# Side-chain preferences of a minibinder against an archaeal HEPN protein

A tyrosine on one helix of the target, an archaeal HEPN domain-containing protein, meets both the first and second helices of a 94-residue minibinder.

Target sequence: MNKAKKEMEKEGKHRGLIKSKPDKKKAGEHIVKAEHYLKATLCLQQNEFSDLCASSLFYVIYQSLLAIAAKFGYESRNQTCTFALIETLIENKQIDLSIDTLKKIVDTQEKDGSSCINIREEYQYGTGLSLETSVYNNLLDLAKEVMEKAKTIIEID

Starting binder: GEILGLKKILAFARAMRGDGKGDAKLIKKFVDKAKRVLKYFKRKYKRLKKQDKSSKKVRRELKRSKRIIKVSKKTLKFLKKYFKEAEEVEAANN

A model of the two together, with the target as the first chain:
């Protein structure tokens, strides 16, 4: 985290974060992908693949963060640099996203949902794993919140 | 069902590859899920082959299990390729 922030402070030039011109069109494309993958996640939940939904919801969130990065003229090559950029934008009051929400996002990525997955045998077609419904709902709410915030952020101007 | 789920994770991984961002960790979870599905239905298929095939239920489950095995193998083949590609992208970005 600190190394990526220092490299960003050096004009954002390093292997994981590339400064370019603000690109509202690319930001919108990331949102379209986030919406598409949210829809795909709902399908996974309904078709015995709920154990993957924590990970796929994180991907929805991550595409939303890449939308914000693109709006501000950044192309990120790794997740650490993306989180550092978003943190900097929050600290500089350049976007309306709380630091607490970012901490939830980072925490979600680190756990990868694995601590919240319960092994159970589906009666008909079980594969032995599923995601607890309350955890799924919490992650879904977070993903929707971040995606809607990103939509608002990229449309300002 | 399992066939729709398998097709969806393959489509998901394929879209991620086209995005150029690569997420090896997520695609690895898709690989592992497809492996578990394949293993489960290979075992189920073996058990069903030992049962009386005059039963319509047994014949139906044999056919379904065989189809899921076929889709799982195809899905796993592509997911492993996408996983390797995602690892290469992440290595290049670090």
């Amino acid at each position: 985290m600190n190394k990526a922030k220092k490299e960003m402070e050096k004009e954002g030039k390093h292997r994981g974060l590339i400064k370019s011109k603000p690109d509202k069109k690319k930001a919108g494309e990331h949102i379209v992908k986030a919406e598409h993958y949210l829809k795909a996640t709902l399908c996974l939940q309904q078709n015995e693949f709920s154990d993957l939904c924590a990970s796929s919801l994180f991907y929805v969130i991550y595409q939303s963060l890449l939308a914000i990065a693109a709006k501000f003229g950044y192309e990120s090559r790794n997740q650490t640099c993306t989180f550092a950029l978003i943190e900097t934008l929050i600290e500089n009051k350049q976007i309306d996203l709380s630091i607490d929400t970012l901490k939830k996002i980072v925490d979600t990525q680190e756990k990868d949902g694995s601590s919240c997955i319960n092994i159970r045998e589906e009666y008909q077609y079980g594969t032995g794993l599923s995601l607890e419904t309350s955890v799924y709902n919490n992650l879904l709410d977070l993903a929707k919140e971040v995606m809607e915030k990103a939509k608002t952020i990229i449309e300002i101007d | 069902g399992e066939i729709l789920g398998l097709k969806k994770i393959l489509a998901f991984a394929r879209a991620m590859r086209g995005d150029g961002k690569g997420d090896a960790k997520l695609i690895k979870k898709f690989v592992d899920k497809a492996k578990r599905v394949l293993k489960y239905f290979k075992r189920k298929y073996k058990r069903l082959k030992k049962q009386d095939k005059s039963s319509k239920k047994v014949r139906r489950e044999l056919k379904r299990s065989k189809r899921i095995i076929k889709v799982s193998k195809k899905t796993l083949k592509f997911l492993k390729k996408y996983f390797k590609e995602a690892e290469e992208v992440e290595a290049a970005n670090n």

That tyrosine, Tyr59, shares the site with nonpolar residues such as Leu44 and Phe49 and acidic ones such as Glu48 and Asp51. All structures and binding effects are computed and would need experimental confirmation. Every mutation is in the binder, and each variant is compared with the baseline, the best design so far.

## 1. Phe12Val, Lys25Tyr

Binder Phe12, in helix 1, rests against target Tyr37, Ala40, Ser56 and Tyr59, while Lys25 in helix 2 only grazes the target. Under these mutations, the interface is predicted to become weaker. No reliable pose emerges, but valine may be too small to replace the ring.

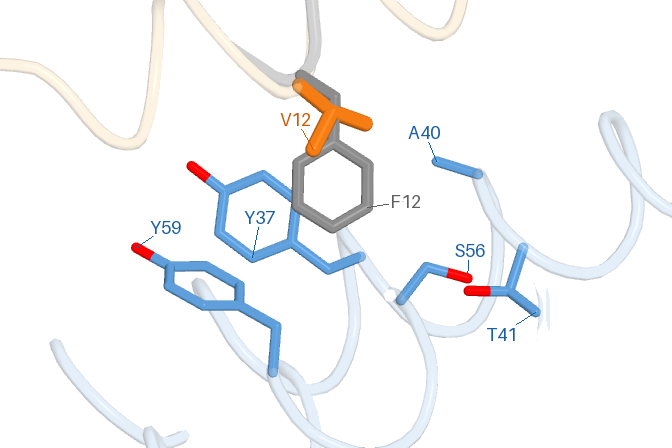
Phe12Val is overlaid on the baseline pose, with the old side chain gray, the new one orange, and target residues including Tyr37 and Tyr59 blue. Dashes in these pictures mark polar contacts in a single prediction; the text goes by what most predictions agree on, which may be fewer bonds.

## 2. Gly5Val, Phe12Gln

Binder Gly5 lies near target Leu44, Asn47 and Phe49, two turns from the binder's Phe12. The modelled grip of this variant loosens greatly. Its pose is uncertain, though glutamine probably suits the ring's site poorly and valine may crowd the interface.

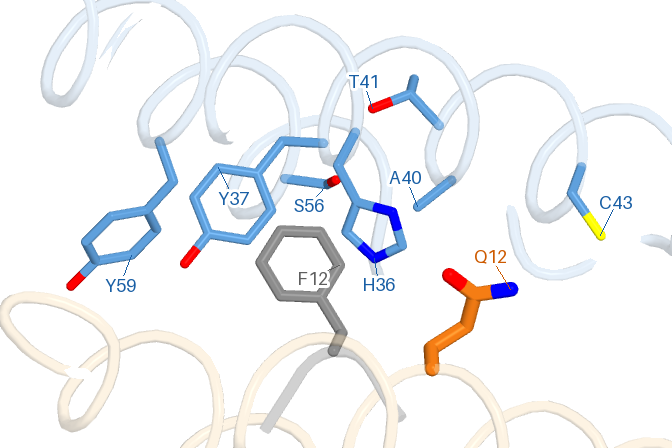
Phe12Gln is shown with target Tyr37, Ala40, Ser56 and Tyr59.

## 3. Glu2Val, Lys8Val

In helix 1, Glu2 touches target Tyr125 and lies near target Glu48, while Lys8 covers target Ala40, Cys43 and Leu44. This variant is a keeper, predicted to bind far better, and becomes the baseline. Both valines retain the packing partners. Relief of charge repulsion at position 2 and a better nonpolar match at position 8 could each contribute.

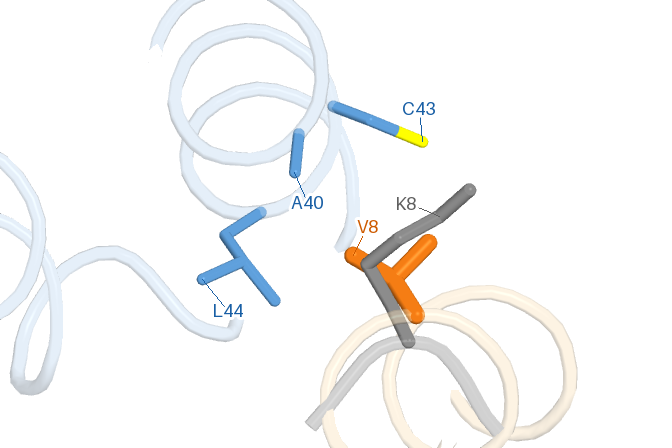
Lys8Val is shown with target Ala40, Cys43 and Leu44.

## 4. Ile9Tyr, Phe12Gln, Met16Tyr, Lys29Tyr

Flanking binder Phe12, Ile9 contacts target Leu44 and Phe49, and Met16 meets target Tyr37 and Tyr59. Binder Lys29 pairs with target Asp112. According to the structural model, these mutations sharply decrease binding. Without a dependable pose the cause is unclear, although Phe12 is again lost.

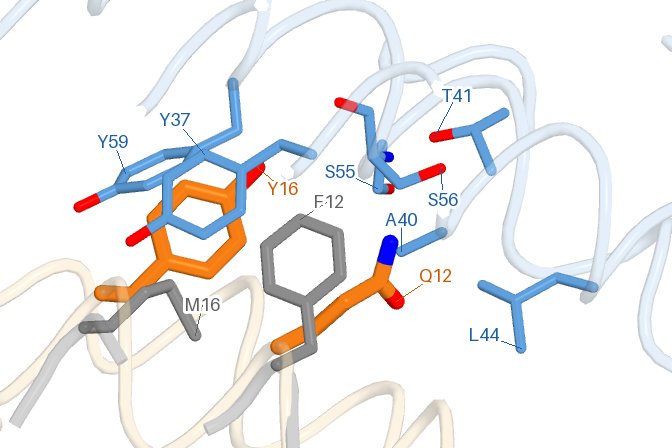
Phe12Gln and Met16Tyr are overlaid on the baseline pose near target Tyr37 and Tyr59.

## 5. Lys33Met, Arg36Lys

In binder helix 2, Lys33 and Arg36 both form salt bridges with target Asp51. Introducing these mutations is expected to lower binding greatly. Methionine still touches target Phe49 and Leu52, but neither bridge survives, which probably explains the loss. Lysine at position 36 keeps the charge yet apparently lacks arginine's reach.

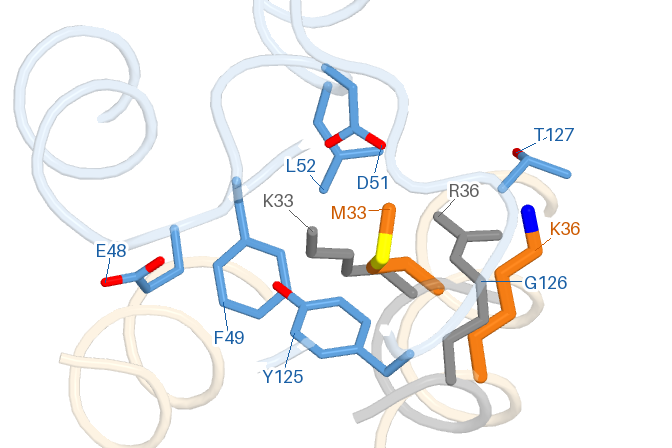
Lys33Met and Arg36Lys are shown with target Phe49, Asp51 and Leu52.

## 6. Lys33Tyr, Asn93Gln

Besides its salt bridge, binder Lys33 hydrogen-bonds to the backbone of target Glu48. Asn93, in binder helix 3, touches target Arg77. Under these mutations, the computed interface becomes much weaker. The variant cannot be placed reliably, but tyrosine's lack of positive charge is a plausible cause.

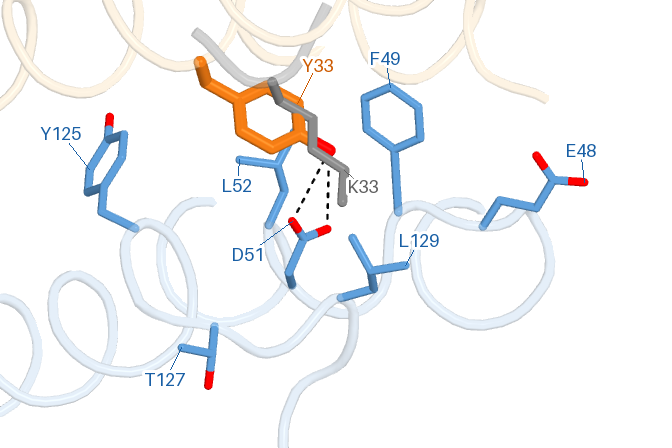
Lys33Tyr is shown with target Glu48, Phe49 and Asp51.

## 7. Leu4Lys, Ala15Leu, Lys21His

In helix 1, Leu4 touches target Asn47 and Ala15 touches target Tyr37, while Lys21 in the following loop makes little contact. The predicted grip of this variant tightens, making it the baseline. His21 settles against target Tyr62 and Leu66, Lys4 keeps its partner, and Leu15 only brushes the surface. The histidine ring is the likeliest contributor, though it is not tested alone.

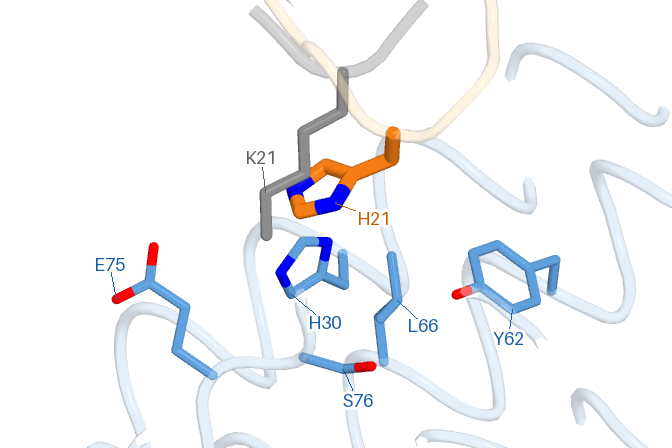
Lys21His is shown with target Tyr62 and Leu66.

## 8. Lys4Asn, Val8Phe, Ile9Met, Phe12Val

These helix 1 positions span the target from Asn47 and Phe49, across Ala40 and Leu44, to Tyr37. The variant is dropped, as it is predicted to bind far worse. Phe8 retains only target Cys43, and Val12 only target Tyr37. Exchanging the large and small side chains probably spoils the fit despite preserving hydrophobicity.

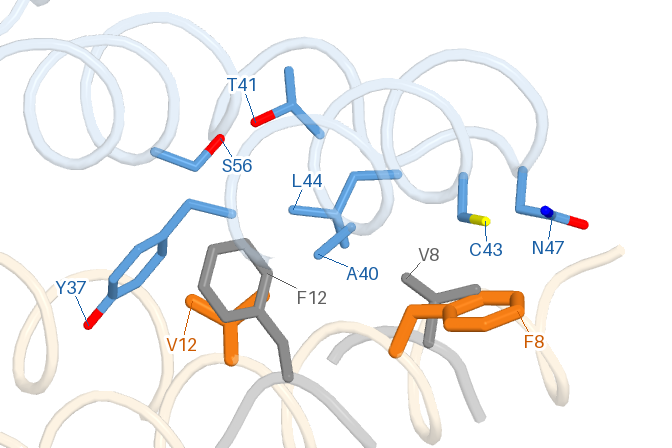
Phe12Val and Val8Phe are shown with target Tyr37, Ala40, Cys43 and Leu44.

## 9. Leu15Gly, Gly22Glu, Asp23Gly, Glu90Ala

The backbone of binder loop residue Gly22 hydrogen-bonds to target Tyr59, while the other three positions make little or no contact. According to the structural model, these mutations leave binding about the same. Glu22 loses that bond but gains one to target Gln79, and binder His21 leaves target Leu66. Gains and losses may cancel, and the baseline stands.

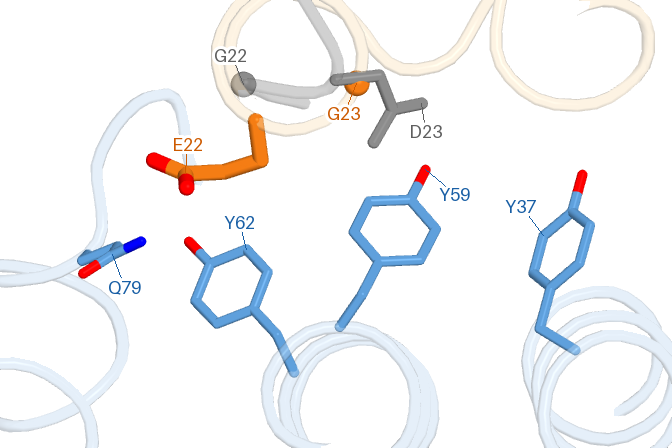
Gly22Glu and Asp23Gly are shown with target Tyr59, Tyr62 and Gln79.

## 10. Lys4Gln, Met16Leu, Gly22Glu, Phe83His

Binder Lys4, Met16 and Gly22 meet target Asn47, Tyr37 and Tyr59, respectively, while Phe83 in helix 3 has no lasting target contact. Introducing these mutations is predicted to lower binding. Those contacts persist and so do not explain the decline. Histidine might disturb the binder's own packing.

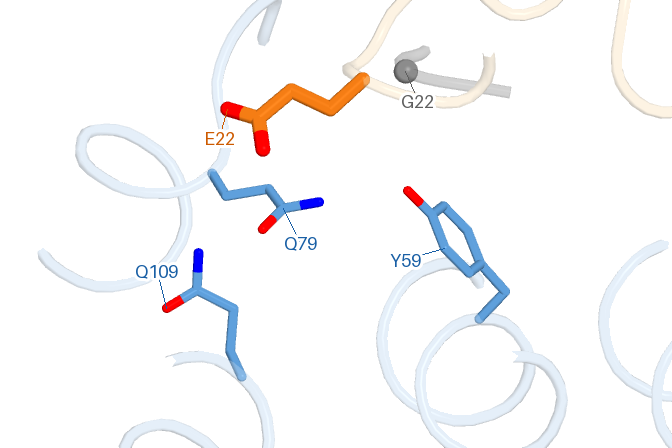
Gly22Glu is shown with target Tyr59 and Gln79.

## 11. Val2Ala, Lys4Arg, Arg36Glu

Binder Val2 touches target Tyr125, Lys4 touches target Asn47, and Arg36 pairs with target Asp51. Under these mutations, the interface is expected to become weaker. Arg4 keeps its partner, but Ala2 loses the tyrosine and Glu36 puts a negative charge beside the aspartate. Either change could account for the result.

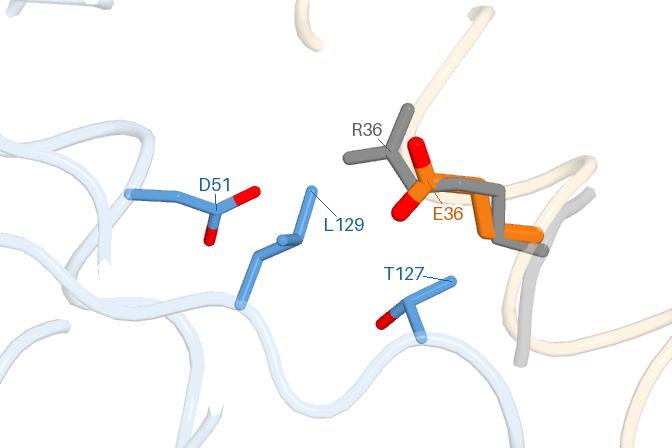
Arg36Glu is shown with target Asp51 and Thr127.

## 12. Gly5Ser, Gly22Ile

Binder Gly5 skims target Leu44, Asn47 and Phe49, and Gly22 bonds to target Tyr59. The computed grip of this variant loosens markedly. Ser5 presses against target Phe49, Ile22 disengages, and contacts shift along helix 1. Added bulk may displace the helix or strain the loop.

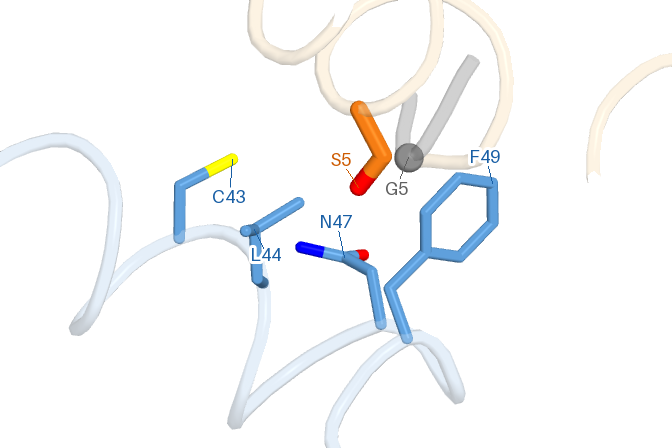
Gly5Ser is shown with target Leu44, Asn47 and Phe49.

## 13. Met16Ile, Phe83Leu

Binder Met16 lies against target Tyr37, while Phe83 stays off the interface. This variant is predicted to bind worse and is dropped. Ile16 reaches both target Tyr37 and Tyr59, so lost contacts are no explanation. Isoleucine's lower helix propensity or removal of the Phe83 ring may be responsible.

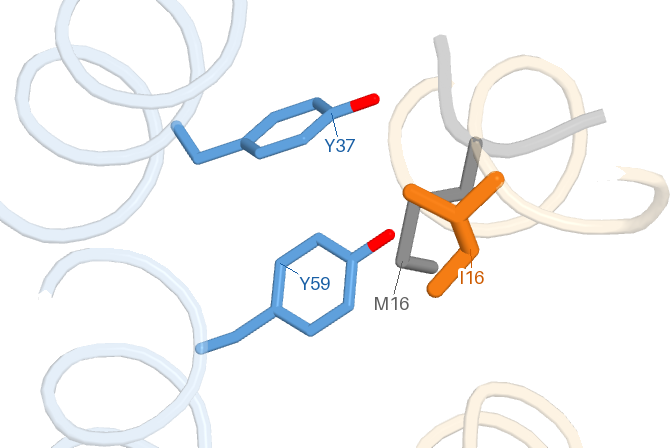
Met16Ile is shown with target Tyr37 and Tyr59.

## 14. Lys4Leu, Leu15Ala, Met16Leu, Asp23Gly

Binder Lys4 and Met16 touch target Asn47 and Tyr37, respectively, while Leu15 and Asp23 make only glancing contact. According to the structural model, these mutations leave binding essentially unaffected, so the baseline stays. Target Tyr59 gains contact with binder Leu16 and trades its hydrogen bond from binder Gly22 to Asp19, perhaps a roughly even exchange.

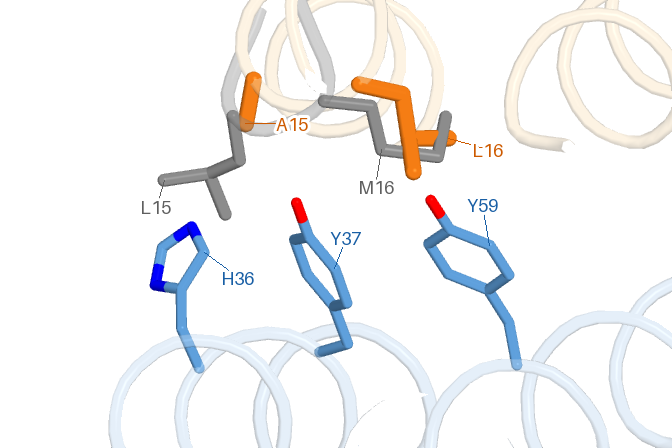
Met16Leu and Leu15Ala are shown with target His36, Tyr37 and Tyr59.

## 15. Lys4Leu, Leu15Ala, Asp23Gly, Phe78Lys

Of these binder residues, only Lys4 has a firm partner, target Asn47, and Phe78 in helix 3 is off the interface. Introducing the mutations is predicted to raise binding, and they are kept. The Ala15 backbone hydrogen-bonds to target Tyr37, and binder Met16 and Asp19 engage target Tyr59. Comparison with variant 14 points to retaining Met16, an indirect effect of Lys78, or both.

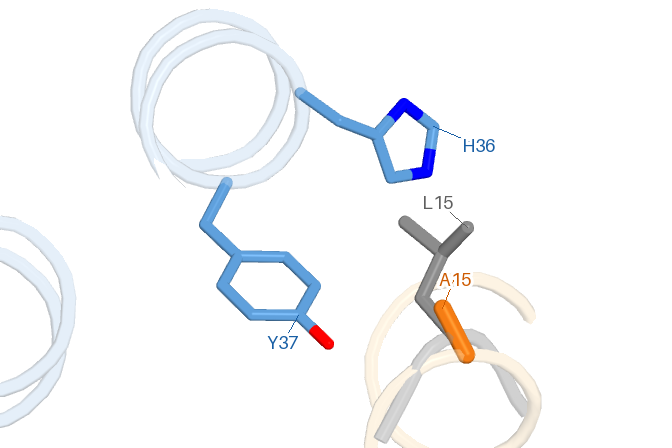
Leu15Ala is shown with target His36 and Tyr37.

## What the target wants from a binder

Variant 15 ranks best overall and is predicted to bind far better than the start, from which it differs by Glu2Val, Lys8Val, Lys21His, Asp23Gly and Phe78Lys.

Final binder: GVILGLKVILAFARAMRGDGHGGAKLIKKFVDKAKRVLKYFKRKYKRLKKQDKSSKKVRRELKRSKRIIKVSKKTLKKLKKYFKEAEEVEAANN

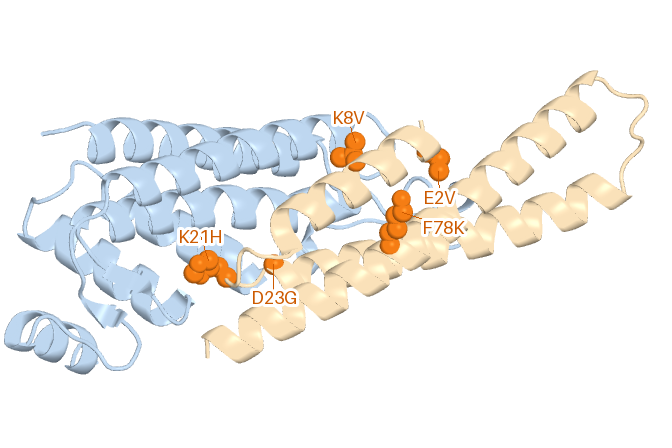
The final complex shows the target in pale blue and the binder in pale orange, with side chains that differ from the start as orange spheres.

The predictions favor a nonpolar face on binder helix 1 with well-matched sizes: Val2 on target Tyr125, compact Val8 and aromatic Phe12 around target Ala40 and Leu44, Ile9 on target Phe49, and Met16 against target Tyr37 and Tyr59. They also favor binder His21 beside target Tyr62 and Leu66, and positively charged binder Lys33 and Arg36 paired with target Asp51.

They disfavor replacing binder Phe12 or Phe83, enlarging Gly5, breaking those salt bridges, and placing acidic side chains near target Glu48 or Asp51. Because every variant combines mutations, these single-position preferences remain inferences.